A binder at this site on TrbM, a type IV conjugative transfer protein from Arcobacteraceae, must cover nonpolar side chains while accommodating the serines, exposed backbone and acidic residues around them. Burying a hydrocarbon surface is generally favorable, but burying a polar group without a partner carries a cost.

The target sequence is: MTKIIVGAISASFLTLNLIAAENDFKAELLTGDTKLACEAILCLSSSTRPSECNPSLNHYFSLKAKKWKNTVKLRRNFLKLCPDGGDEIEDLVYKDYRDNFLPNAADPRECTAEYLNKQLENKEEFSYLENKFSLSYRVNPNMPAPCITLFKHPYTAISKPNYICTGEFYTSLEWKLNAKLIRISYKDYTYLPNYEKYEIYIPDGEGGYTNYYKKVPFSKTCWMD

The starting 63-residue minibinder is: MKLQEIFLEIVFSYFERASKGKEPSLTKEEKEKLKKIEKETKQPGLKFLIKTFEELVEEIKKK

Co-folded model of the target and the binder:
């Protein structure tokens, strides 16, 4: 007994309702992601963004893969959800902006001085101060390529931080001390105030010897707005 | 010169005002420019972006 003959009218009504509900569901899904994609394009086109941009931009920048090229692909495919003509757009300038510029541009929150000052570069090398292999550190002086792309935005100016440190590496000991150690003579060492003094004893099996250093503080705030 | 650039400059100017908490309305000049762009463009995508932007403006104004 099949859905009964009430089922015939109800089946026609249910069929129309199911088709309408399916279309409404698909339209709602498309409107949701479509709205987010279109809003992302708009919000990415301005350096000054109201809080109403947060849902679309937080979603957009959450699209991440392990490799940058795959992150770019995820973001490109998302922006293409906006029904702006897709790949059939004859406006090549806009198509290049949406498909190439925007997906390759970084999240501006990752291009601020505050964020960049937390990005360290290290290398392993022999430390004569510590007489062992250890890591040397610096605040990374290299602007990330996605940030360089962001600062080339064609429609808005975005403030670019500047690197003001020397770019030299510091040994693990110097990094821990937050000071460069400059070797000096014992004579010059005796004239230093105590807080500038640092000495390292070198055992050599014959009583050892001491090296004398001046501590010169360095800043880890290398990126400035 | 380019309709898209004019549109995006309006978007930038509006978002700057809205982010500062000022009255977040489009100016009369901005509304007129948007209508002109919408009528002049042959790109359906730009028309859709303009409508999406206008919806976002209305959402901001309801706050």
């Amino acid at each position: 007994m099949t859905k009964i003959i009430v089922g015939a009218i109800s089946a026609s009504f249910l069929t129309l309702n199911l088709i309408a509900a399916e279309n409404d569901f698909k339209a709602e899904l498309l409107t949701g992601d479509t709205k987010l994609a279109c809003e992302a394009i708009l919000c990415l086109s301005s350096s000054t963004r109201p809080s109403e941009c947060n849902p679309s931009l937080n979603h957009y920048f959450s699209l991440k893969a392990k490799k940058w090229k795959n992150t770019v692909k995820l973001r490109r495919n998302f922006l293409k959800l906006c029904p702006d003509g897709g790949d059939e757009i004859e406006d090549l300038v806009y198509k290049d902006y949406r498909d190439n510029f925007l997906p390759n541009a970084a999240d501006p929150r990752e291009c601020t001085a505050e964020y960049l000052n937390k990005q360290l570069e290290n290398k392993e090398e022999f430390s004569y101060l510590e007489n062992k292999f250890s890591l040397s550190y610096r605040v990374n002086p290299n602007m990330p390529a996605p940030c360089i792309t962001l600062f080339k935005h064609p429609y808005t100016a975005i403030s670019k931080p500047n690197y003001i440190c020397t770019g030299e590496f510091y040994t693990s000991l110097e990094w821990k001390l937050n000071a460069k150690l400059i070797r000096i003579s014992y004579k010059d060492y005796t004239y230093l105030p105590n807080y500038e003094k640092y000495e390292i004893y070198i055992p050599d099996g014959e009583g050892g010897y001491t090296n004398y250093y001046k501590k010169v503080p360095f800043s880890k705030t290398c990126w400035m707005d | 010169m380019k309709l898209q650039e004019i549109f995006l400059e309006i978007v930038f100017s509006y978002f700057e005002r809205a982010s500062k908490g000022k009255e977040p309305s489009l100016t009369k000049e901005e509304k007129e420019k948007l209508k002109k762009i919408e009528k002049e463009t042959k790109q359906p995508g730009l028309k859709f972006l303009i409508k999406t932007f206008e919806e976002l403006v209305e959402e901001i104004k309801k706050k």

Its first and third helices face the target, converging on target Leu42. All structures and outcomes here are computed rather than measured, with a model's assessment of the interface standing in for binding. Each candidate is compared with the working design, the best one so far.

The first candidate changes binder glycine 45 to glutamate, at a third-helix position that grazes target Pro83 and Asp84. It scores far below the starting design and has no reliable pose. A larger, negative side chain probably suits neither the available space nor the neighboring aspartate.

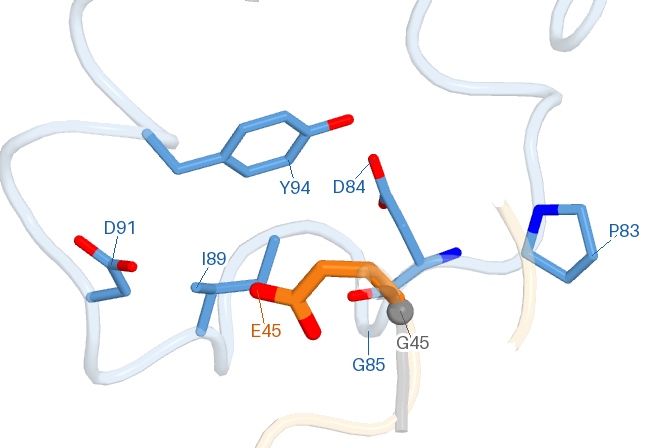
Glycine 45 to glutamate, overlaid on the earlier pose near target Pro83, Asp84 and Asp91, with the old side chain gray, the new one orange and target residues blue. These views use one predicted model apiece and draw its polar contacts as dashes; a bond that most other predictions lack is treated as absent in the text.

Farther along that helix, isoleucine 60 to alanine alters a residue resting against target Pro50 and Glu52. The candidate scores below the working design, and the model cannot place it with confidence. A methyl group may be too small to cover the proline ring.

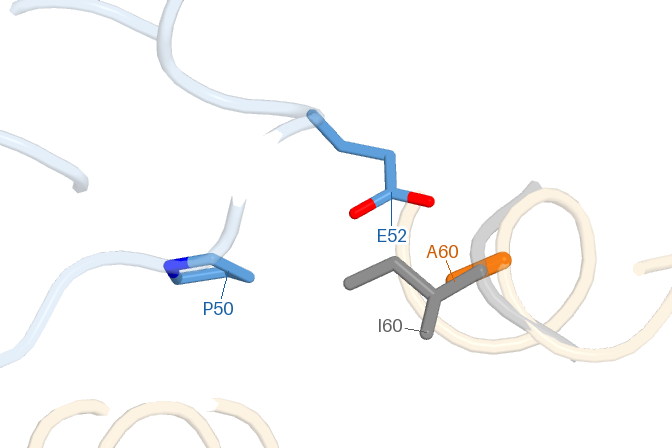
Isoleucine 60 to alanine, overlaid on the earlier pose beside target Pro50 and Glu52.

Isoleucine 60 to arginine replaces the same contact with Pro50 and Glu52. This too scores below the working design, again without a dependable pose. Although arginine could in principle pair with Glu52, the two substitutions together suggest a preference for compact nonpolar bulk.

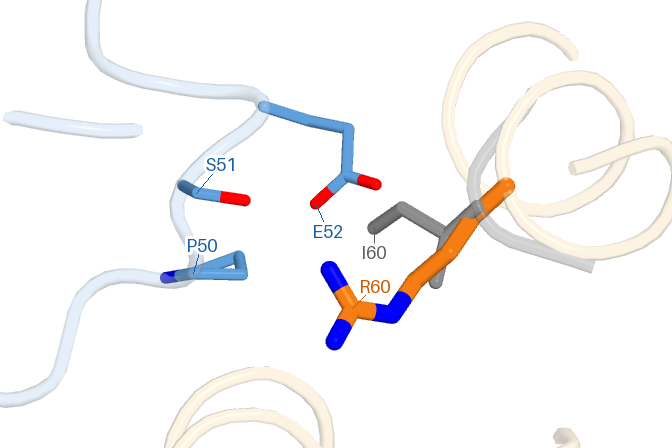
Isoleucine 60 to arginine, overlaid on the earlier pose beside target Pro50, Ser51 and Glu52.

Threonine 41 to proline falls in a binder loop, at a position with no consistent target contact. The candidate scores above the working design and replaces it. Proline makes no steady contact either, while binder Thr52 gains target Glu39 and binder Phe48 loses Cys38. These shifts hardly explain the gain, which may come from a stiffer loop.

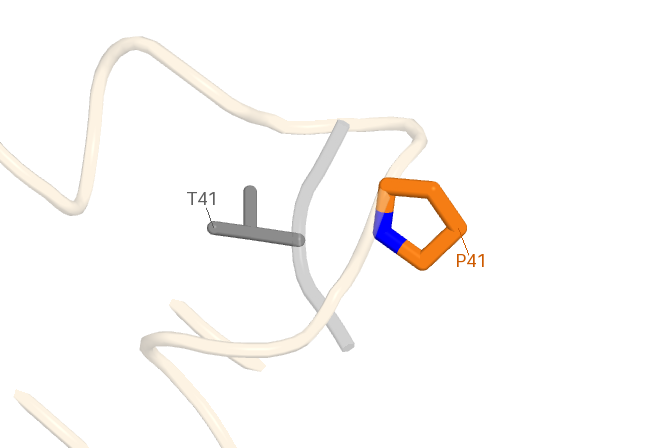
Threonine 41 to proline, with the old binder overlaid on the new pose and no target residue near enough to draw.

In the third helix, threonine 52 to arginine changes a residue packed against target Cys38, Glu39 and Leu42. It scores below the working design. Arginine forms a salt bridge with Glu39 and retains Leu42, but leaves Cys38 and approaches the positive Lys35. Repulsion and poorer packing plausibly outweigh the new ion pair.

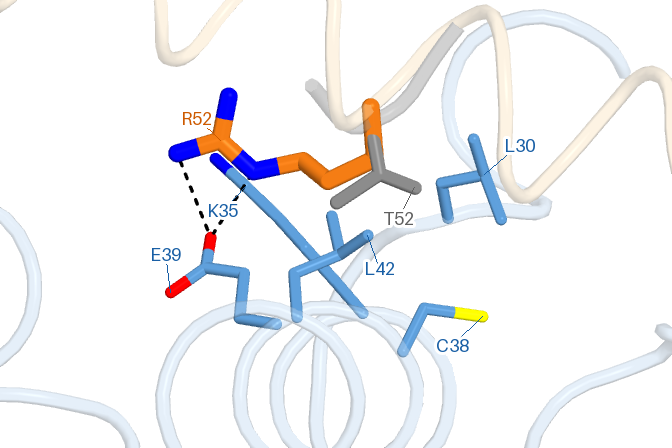
Threonine 52 to arginine, with target Lys35, Cys38, Glu39 and Leu42.

The next candidate combines glutamine 4 to tryptophan with phenylalanine 15 to tyrosine, both in the first helix. Gln4 hydrogen-bonds to target Asp91 and touches Tyr94, while Phe15 lies against Cys43, Ser46, Pro50 and Cys53. The pair scores below the working design. In a shifted pose, Trp4 reaches Tyr94, Tyr97 and Tyr155, but Tyr15 keeps only Pro50. The added hydroxyl may fit poorly there, though neither mutation is tested alone.

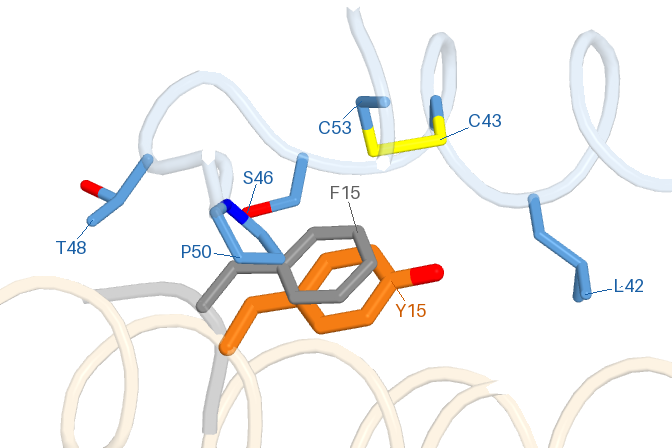
Phenylalanine 15 to tyrosine, with target Cys43, Ser46, Pro50 and Cys53.

Glutamine 4 to isoleucine again replaces the residue touching target Asp91 and Tyr94. The candidate scores about level with the working design and is not retained. The binder adopts a different pose, with Ile4 against Tyr155, so nonpolar packing may simply offset the lost hydrogen bond.

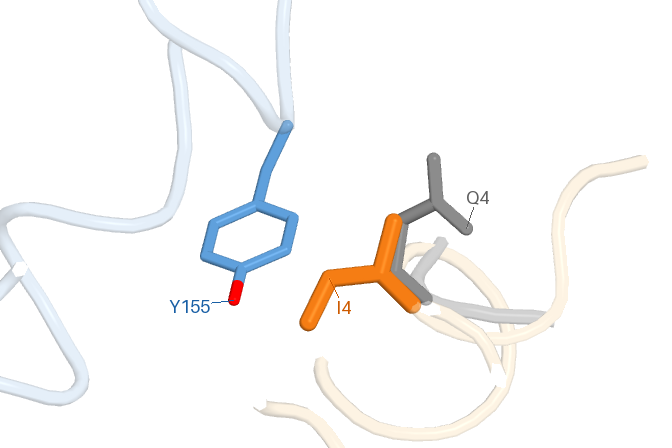
Glutamine 4 to isoleucine near target Tyr155, with the old binder overlaid on the new pose.

Phenylalanine 12 to glutamine changes a first-helix residue lying on target Ser46 and Thr156. Scoring above the working design, this candidate takes its place. Glutamine stays against Ser46 and adds a hydrogen bond to Ser47. An amide probably suits this hydroxyl-rich patch better than an aromatic ring.

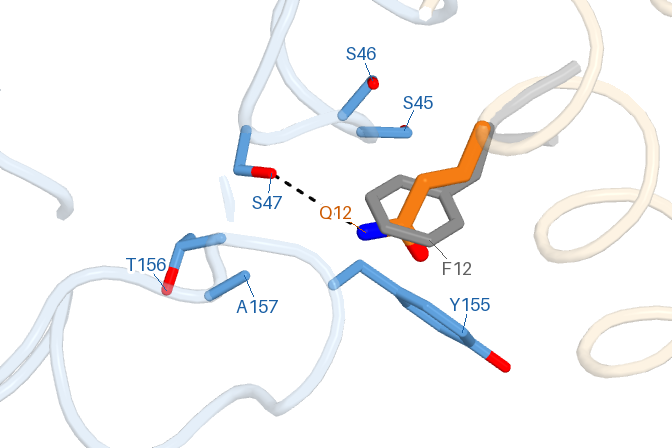
Phenylalanine 12 to glutamine, with target Ser45, Ser46, Ser47 and Thr156.

Leucine 8 to isoleucine comes together with glutamine 43 to glycine. Leu8, in the first helix, contacts target Ser45, Tyr97 and Tyr155, whereas Gln43, in the loop, only brushes Asp91. The combination scores above the working design, and both mutations are kept. Ile8 holds Ser45 and Tyr155, and Gly43 lightly touches Glu88, Glu90 and Asp91. Binder Gln12 gains a hydrogen bond to the Ser45 backbone, while Ala18 meets Pro50 and Ser19 meets Arg49. The helix may seat better, but the credit cannot be divided.

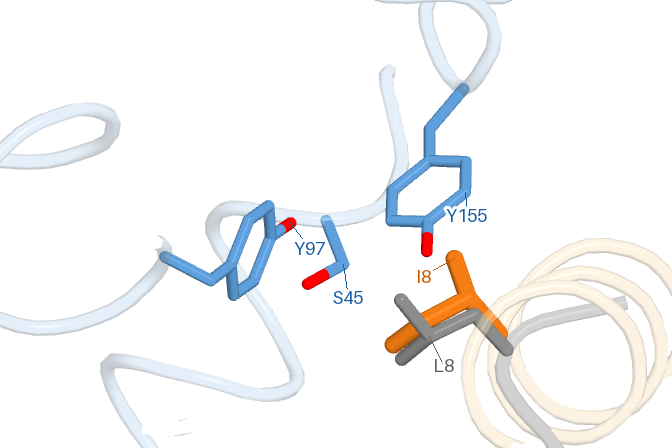
Leucine 8 to isoleucine, with target Ser45, Tyr97 and Tyr155.

Glutamine 4 to isoleucine returns in this altered background, where Gln4 touches target Val93 and hydrogen-bonds to the Tyr94 backbone. This time it scores above the working design and is adopted. Ile4 packs against Tyr94 and Tyr155, and the backbone of binder residues 3 and 4 hydrogen-bonds to Glu90. Since the same mutation was neutral earlier, its benefit probably depends on how the intervening changes position the helix.

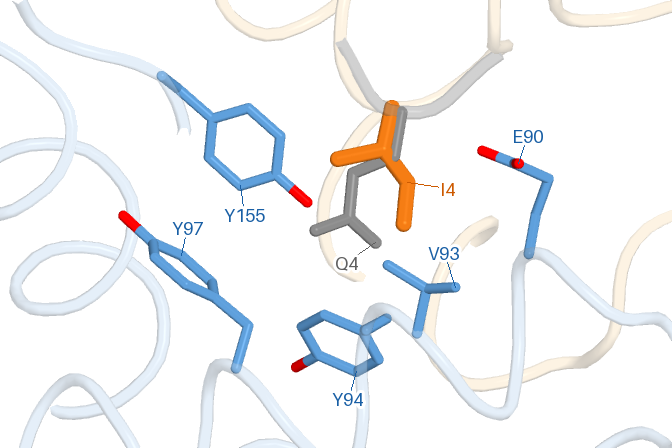
Glutamine 4 to isoleucine, with target Glu90, Val93, Tyr94 and Tyr155.

Lysine 2 to glutamate reverses a charge near the binder's N-terminus that makes only glancing contact with target Glu90. It scores about the same as the working design, which stays. Glu2 merely skims Glu90 and Val93, and is presumably too peripheral for its charge to matter much.

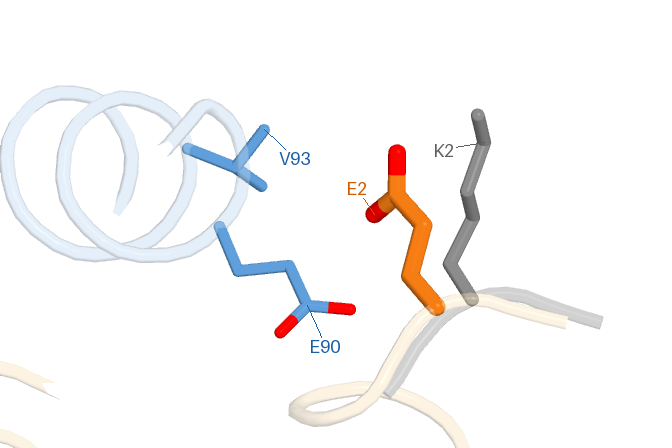
Lysine 2 to glutamate, with target Glu90 and Val93.

Glutamate 5 to alanine shortens a first-helix residue that leans on target Tyr155. The result is essentially a tie, and the mutation is not kept. Alanine still touches Tyr155, suggesting that the carboxylate contributes little.

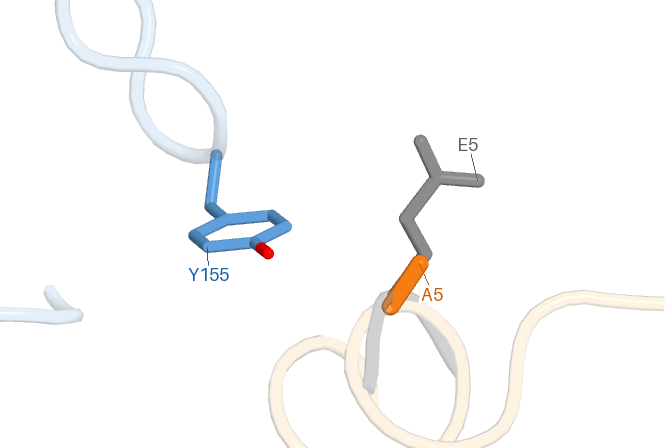
Glutamate 5 to alanine, with target Tyr155.

Glutamine 12 to methionine is paired with lysine 63 to leucine. Gln12 now hydrogen-bonds to target Thr156 and the backbone of Ser45 and Tyr155, and the terminal Lys63 forms a salt bridge with Glu52. The candidate scores far below the working design, with no trustworthy pose. Neither new side chain can reproduce those polar interactions, so either loss could be responsible.

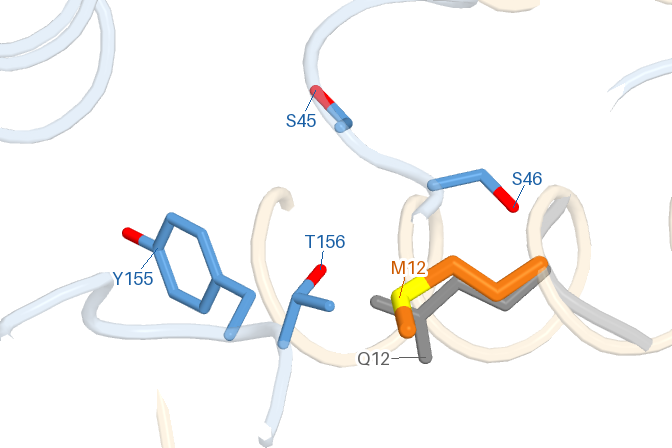
Glutamine 12 to methionine, overlaid on the earlier pose beside target Ser45, Ser46, Tyr155 and Thr156.

Another candidate joins lysine 42 to arginine with leucine 49 to lysine. Lys42, in the loop, grazes target Glu88 and Asp91, while Leu49, in the third helix, nestles among Cys38, Ile41, Leu42 and Tyr94. Far below the working design is where this pair scores, and its placement is uncertain. Burying a charge at position 49 is the likelier cause, although it is not isolated.

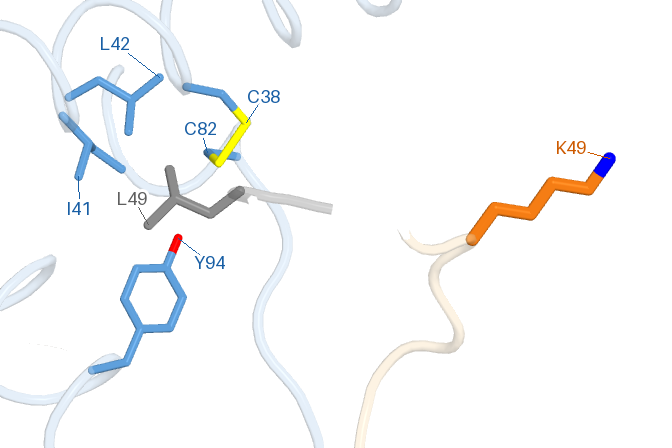
Leucine 49 to lysine, overlaid on the earlier pose beside target Cys38, Ile41, Leu42 and Tyr94.

Proline 41 to isoleucine accompanies leucine 56 to aspartate. Pro41 by now rests on target Glu88, and Leu56, in the third helix, only skirts Glu39 and Glu52. The candidate scores roughly level and is set aside. Ile41 has no stable contact, Asp56 lies against the like-charged Glu39, and the backbone hydrogen bonds to Glu90 disappear. New contacts from binder Lys42 to Glu88 and Leu46 to Asp91 may compensate.

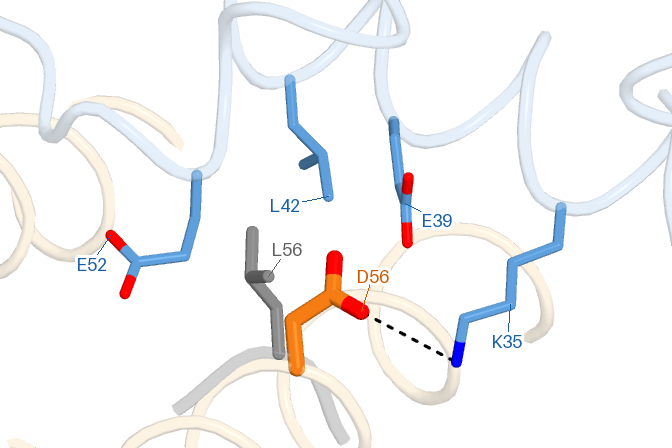
Leucine 56 to aspartate, with target Lys35, Glu39, Leu42 and Glu52.

The best design overall carries Ile4, Ile8, Gln12, Pro41 and Gly43. It scores far above the starting design, with a confidently predicted interface.

Its sequence is: MKLIEIFIEIVQSYFERASKGKEPSLTKEEKEKLKKIEKEPKGPGLKFLIKTFEELVEEIKKK

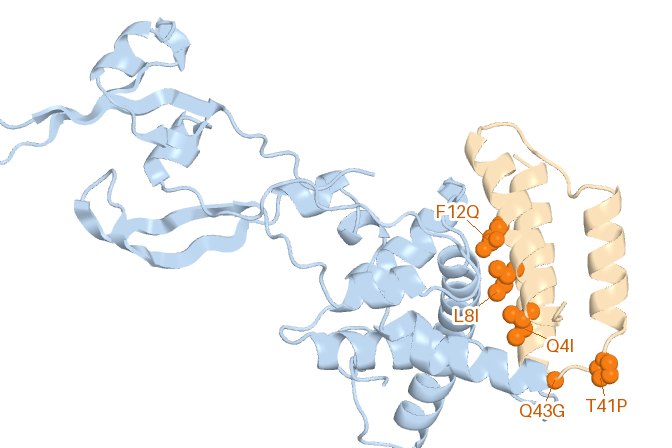
The final complex, with the target pale blue, the binder pale orange and side chains that differ from the start as orange spheres.

The predictions favor a nonpolar center with matched polar edges. Binder Phe7, Phe15, Phe48, Leu49 and Phe53, with the small Thr52, cover the region around target Cys38 and Leu42, though not all were varied. Branched aliphatic residues at positions 4 and 8 suit the surface around Tyr155, and Ile60 suits Pro50. Position 12 favors an amide that can hydrogen-bond near Ser45 and Thr156, while Lys63 and Glu59 pair with target Glu52 and Lys35. Near the acidic Glu88 to Asp91 stretch, the favored design has proline at 41 and glycine at 43 and 45, whereas positions 2 and 5 appear tolerant. The predictions argue against glutamate at 45, arginine at 52, and alanine or arginine at 60. Less certainly, because the mutations came in pairs, they also discourage a charge at 49, tyrosine at 15, and nonpolar replacements at 12 and 63.